# Shaping a nanobody against an Sm-like protein

We start with a nanobody whose three CDR loops rest against the strands of our target, a putative U6 snRNA-associated Sm-like protein from Theileria annulata.

The target: MENSSPSAYISSITRKPVLVKLNNGSDFTGTLASLDERMNLAMENTCEYLDGVLVKSYGDAFIRGNNGIFKLYINF

The starting design: QVQLQESGGGLVQAGGSLRLSCAASGSTSGIYRMGWYRQAPGKLRELVAAIYSDDDTEYADSVKGRFTISRDNAKNTVYLQMNSLKAEDTAVYYCNARAIVNNKIVQYWGQGTQVTVSS

Computed backbone of the complex, before any changes:
């Protein structure tokens, strides 16, 4: 990253395809719209998978950072 | 399209060891998870072990401490080291890969390799 601030880092990954893996076993795919300093996520074209199987499609989705420990995968 | 090729199955005595390999080829750039499932006759297919692109691992409780999943430096081949094998480990073992393709999760499966543990 060219800038050490959290907002510069968040800007660098915004609009990229991401996979969000929650501790409860759910995976979400989508386009990252925003990620704040509390790790709250807003995503577009969001799909939810359980054990690799599609279970629900969303349009825009919001994932609270403080309710779920998640891993974020970028650069597929 | 991703093709998965398993190898390393066979017959082994209880207490013995086997190492399974699975090589992925084709359009592999989107793969974020590879692993092994198994299915014994009359039973449902179950997760055995998986490894993620960040080297995080998952194991079934029944194999923890006995099986180890790993991958090569190219990250397109995964291995399952199976030690202290028991009769209940007898099953067909399937390689699995999960990939992101056009913003969706796609799963690929190998054809399976038989592991038979004799007493």

Every structure here is modelled, and every binding effect is predicted from those models rather than measured. Numbering is sequential along each chain, with no antibody scheme.

In CDR1, Y32 leans on target L19. In CDR2, Y52 lies against target K21 and Y73, while D54 and D56 pair with target K71. In CDR3, R98 pairs with target D27, I100 meets target F76, and N103 and I105 make backbone hydrogen bonds to target T29 and Y49, respectively.

Each variant is built on the best design so far and compared with it.

## 1. S53V/D56A/Q107R

In CDR2, S53 grazes target Y73 and D56 pairs with target K71; in CDR3, Q107 hydrogen-bonds to the backbone of target D51. Here's the takeaway: predicted binding deteriorates sharply. No reliable pose emerges, so we drop the variant. Losing a salt bridge may contribute, but we cannot separate the edits.

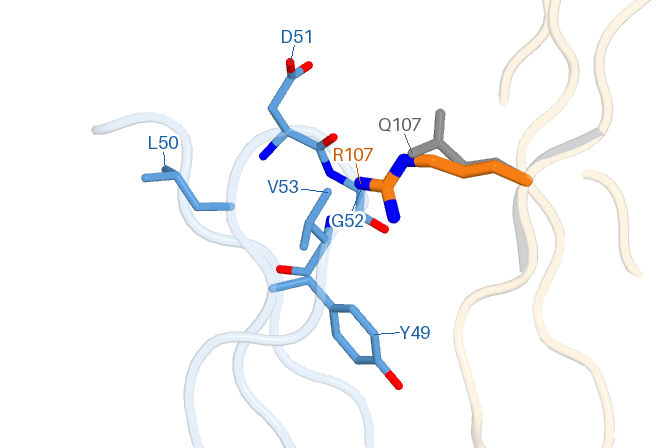
Q107R is overlaid on the earlier pose near target Y49 through V53, with the old side chain gray, the new one orange and target residues blue. Only one of the repeated predictions is pictured each time, with dashes for its possible hydrogen bonds; the text follows the consensus of the predictions, so the two can differ.

## 2. D54I/K104W/I105N

D54 bonds to target K71 and Y73. In CDR3, K104 brushes target C47 and Y49, and I105 rests on target T29, Y49 and G52. These edits render the binder far less potent in prediction, and we discard them. With no dependable pose, we can only suspect the lost charges and hydrophobic packing.

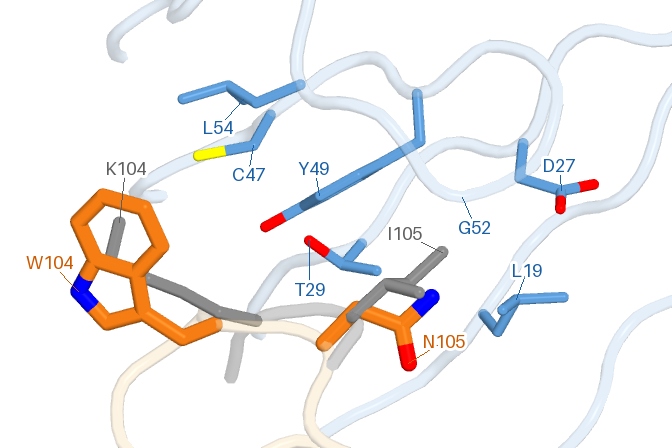
I105N and K104W appear with target T29, C47 and Y49.

## 3. D54S/E58R

We replace two CDR2 acids: D54, paired with target K71, and E58, at the edge of target K21. Once they are gone, the binder is expected to bind much more loosely, so we keep both acids. The pose is uncertain, but a more positive loop plausibly suits these lysines poorly.

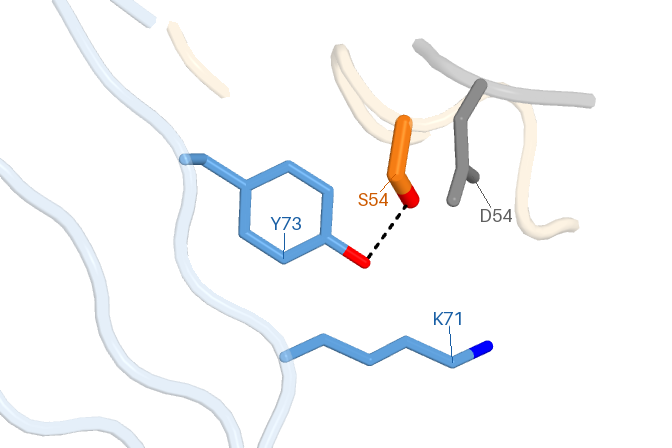
D54S is shown beside target K71 and Y73.

## 4. Q107P

Q107 contacts target G52 and the backbone of target D51. The takeaway for proline is that modelled binding deteriorates badly, and glutamine stays. No clear pose forms, perhaps because proline both removes a hydrogen-bonding side chain and constrains the backbone.

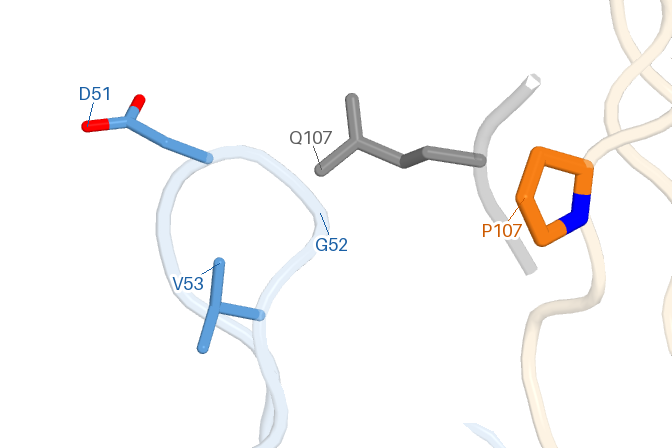
Q107P is shown near target D51, G52 and V53.

## 5. S53T

S53 only grazes target Y73. Adding a methyl group renders the binder more potent in prediction, and we carry S53T forward. Threonine touches just as lightly, while binder N103 trades a hydrogen bond to the target N45 backbone for one to target T31. The local contacts don't explain the gain.

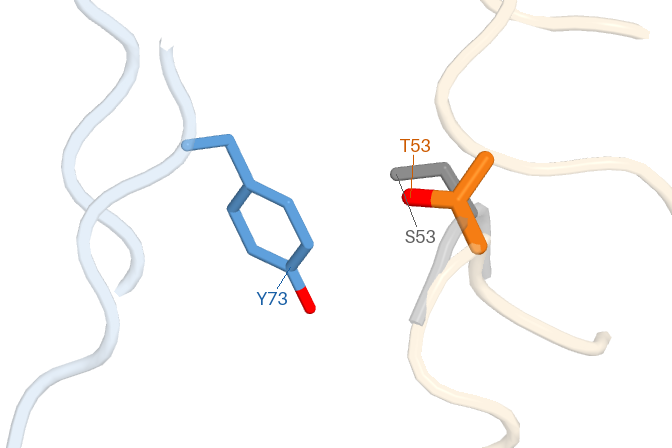
S53T appears beside target Y73.

## 6. R98L/I105Y

R98 engages target D27, D51 and G52, and I105 sits against target T29 and Y49. With both edits made, the binder is predicted to bind far more loosely, so neither stays. There is no trustworthy pose; tyrosine may crowd isoleucine's space, though either edit could be responsible.

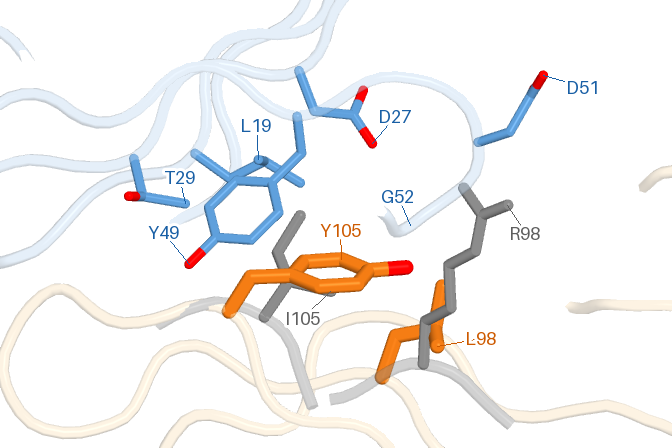
R98L and I105Y appear with target D27, T29, Y49 and D51.

## 7. Y32W/Y52E

Y32 now touches target L19 and F76, and Y52 lies against target K21 and Y73. Here's the takeaway: predicted binding improves, and we keep both edits.

The larger W32 ring also reaches target K21 and Y73. E52 forms salt bridges with target K21 and K71 and a hydrogen bond to target Y73. Broader packing, better charge matching or both probably outweigh two costs: binder R98 loses its salt bridge to target D27, and binder R33 sits near the similarly charged target K21.

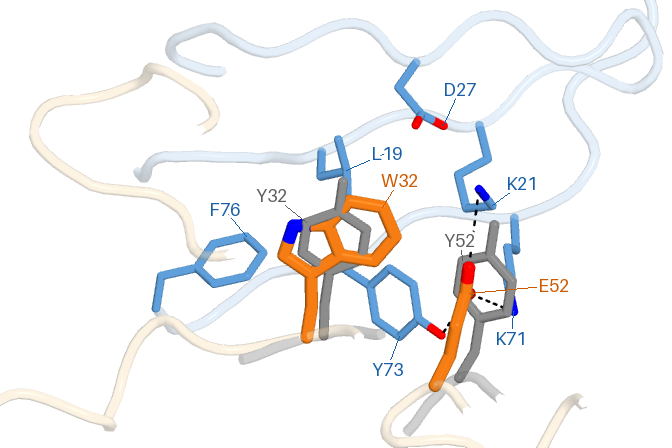
Y32W and Y52E are shown among target L19, K21, K71, Y73 and F76.

## 8. T53Y/R98Y

T53 skims target Y73, while R98 contacts target D51 and G52. Two tyrosines render the binder less potent in the model, and we set them aside. Both preserve the old contacts. Elsewhere, despite some gains, binder I100 leaves target L19 and binder N103 loses its bond to target T31, which may explain the decline.

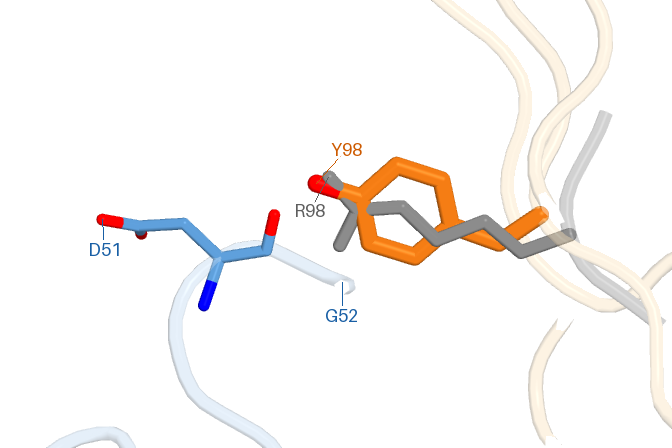
R98Y appears beside target D51 and G52.

## 9. I105L

I105 rests on target T29 and Y49. Once leucine is in place, the binder is expected to bind about as before, so isoleucine stays. Leucine keeps the backbone bond to target Y49 and trades target T29 for G52, suggesting that a similarly sized hydrophobic side chain suffices.

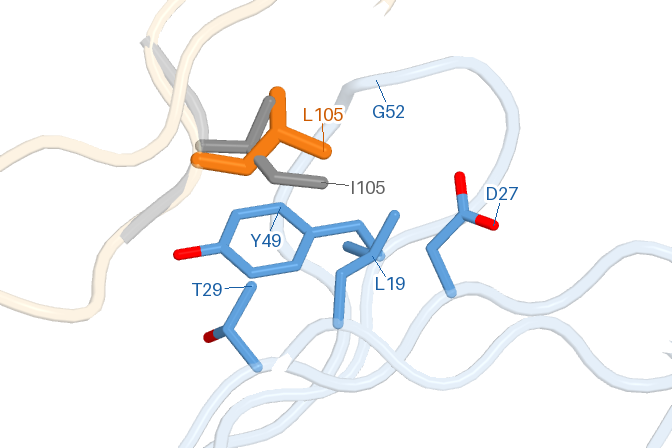
I105L is shown with target T29, Y49 and G52.

## 10. S29M/R98M/N103Y

S29, in CDR1, has no steady partner. R98 contacts target D51 and G52, and N103 meets target P17, T29 and T31. The takeaway this time is that computed binding improves, and all three edits go forward.

M29 brushes target F76, and M98 retains only target G52. Y103 keeps the backbone bond to target T29, lies against target P17 and T31, and hydrogen-bonds to the target R15 backbone. That ring's reach could help, but no edit is isolated here.

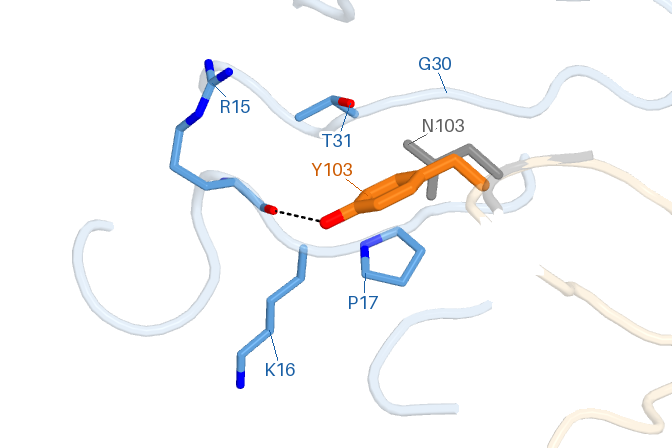
N103Y appears with target R15, P17 and T31.

## 11. I105S

I105 now nestles against target L19, T29 and Y49. Serine renders the binder much less potent in prediction, so we retain isoleucine. No convincing pose remains; a small polar side chain probably cannot cover this largely hydrophobic patch.

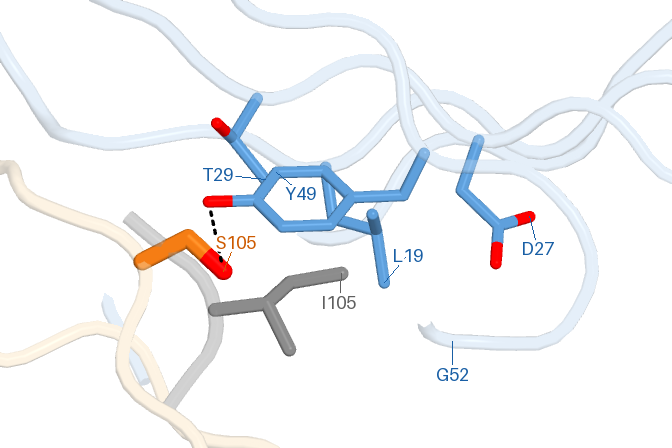
I105S is shown near target L19, T29 and Y49.

## 12. T53Y

T53 still skims target Y73. Once it alone becomes tyrosine, the binder is predicted to bind more loosely, and threonine stays. The contacts are unchanged and offer no explanation, but this edit may also have hurt variant 8.

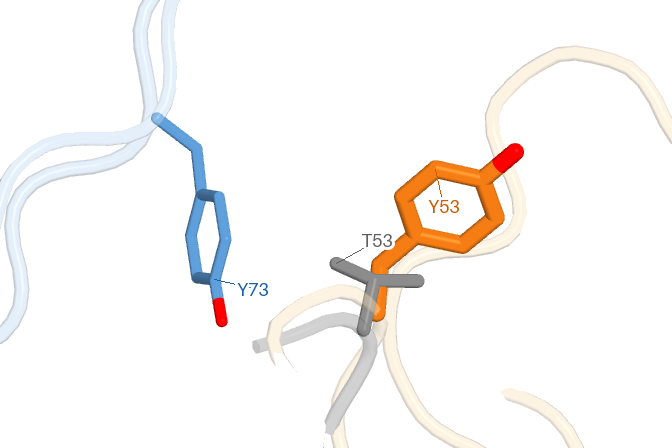
T53Y appears next to target Y73.

## 13. K104Y

K104 lightly touches target T29, C47 and Y49. Here's the takeaway: modelled binding deteriorates steeply, and we keep lysine. The variant has no reliable pose, which those faint contacts do not explain.

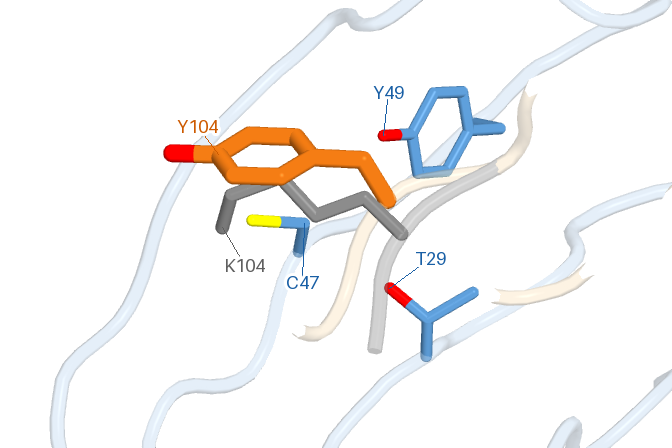
K104Y is shown with target T29, C47 and Y49.

## 14. R33T

R33, in CDR1, sits near positive target K21 but pairs with target D51. Threonine is predicted to render the binder far less potent, so arginine stays. We get no settled pose; the salt bridge may be worth more than relief from repulsion.

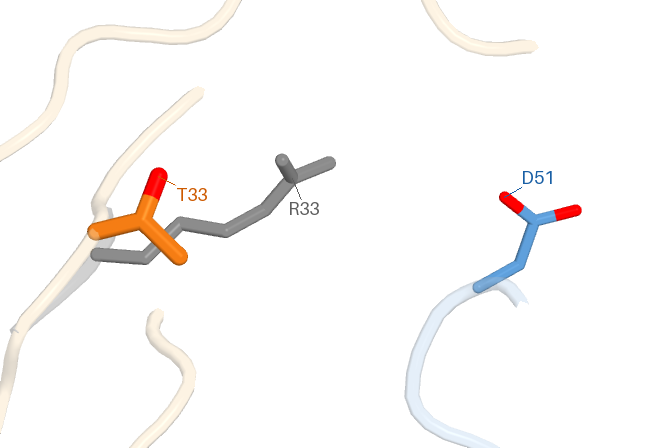
R33T appears beside target D51.

## 15. I100Q

I100 lies against target L19 and F76. With glutamine there, the binder is expected to bind much more loosely, and we reject the edit. Q100 touches target T29 and F76 and hydrogen-bonds to the target V18 backbone, but leaves target L19. The polar bond apparently cannot repay the lost hydrophobic packing.

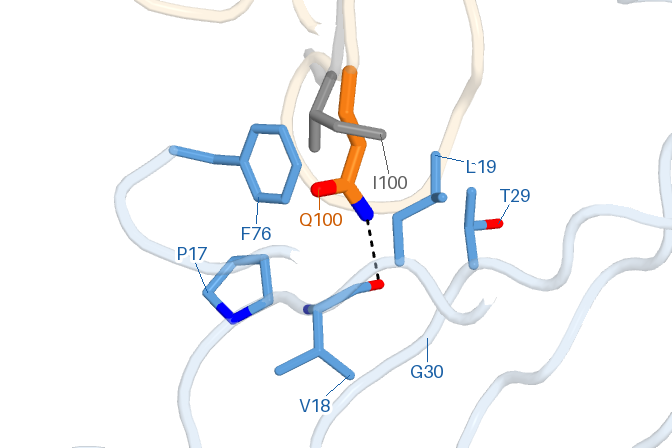
I100Q is shown among target V18, L19, T29 and F76.

## 16. D54G/I100F/Y103A

D54 bonds to target K71 and Y73, I100 covers target L19 and F76, and Y103 meets target R15, P17, T29 and T31. The takeaway is that predicted binding deteriorates, and we keep none of these edits.

G54 has no steady contact. F100 spreads across target P17 through L19, T29, I74 and N75, while A103 bonds through its backbone to target N75. The backbone bonds to target T29 and Y49 disappear, suggesting that CDR3 shifts into a less favorable position.

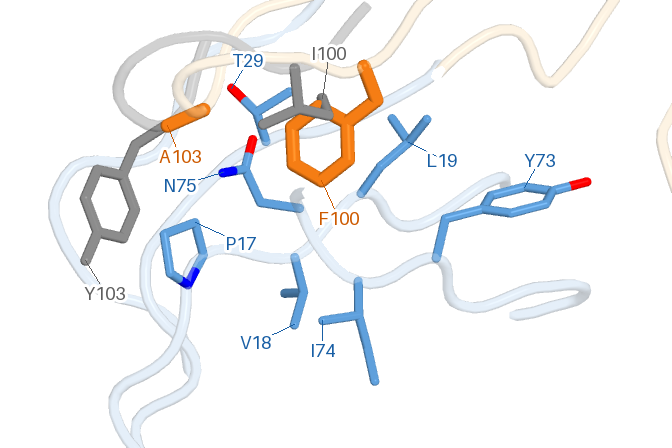
I100F and Y103A appear with target P17, L19, T29 and N75.

## What this target wants

The best design overall comes from variant 10 and carries S29M/Y32W/Y52E/S53T/R98M/N103Y. It is predicted to bind far better than the start, with moderate confidence in its modelled interface.

Its sequence: QVQLQESGGGLVQAGGSLRLSCAASGSTMGIWRMGWYRQAPGKLRELVAAIETDDDTEYADSVKGRFTISRDNAKNTVYLQMNSLKAEDTAVYYCNAMAIVNYKIVQYWGQGTQVTVSS

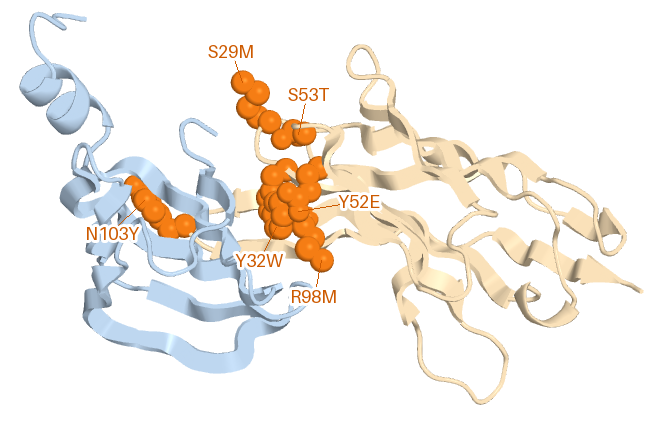
The whole complex shows the target in pale blue and the binder in pale orange, with side chains that differ from the start as orange spheres.

The predictions favor acids at binder positions 52, 54 and 56, facing target K21 and K71, and arginine at 33, which joins framework Y37 in engaging target D51. Around target L19, they favor hydrophobic binder residues: an aromatic at 32, isoleucine at 100, and isoleucine or leucine at 105. They also favor a CDR3 that keeps its backbone bonds to target T29 and Y49, with Y103 reaching toward target R15, although Y103, W32 and E52 each arrive alongside other edits.

On the binder, they argue against polar replacements at 100 or 105, stripping acids from CDR2, and proline at 107. Even light contacts deserve care: the predictions prefer threonine at 53 and lysine at 104 to tyrosine at either.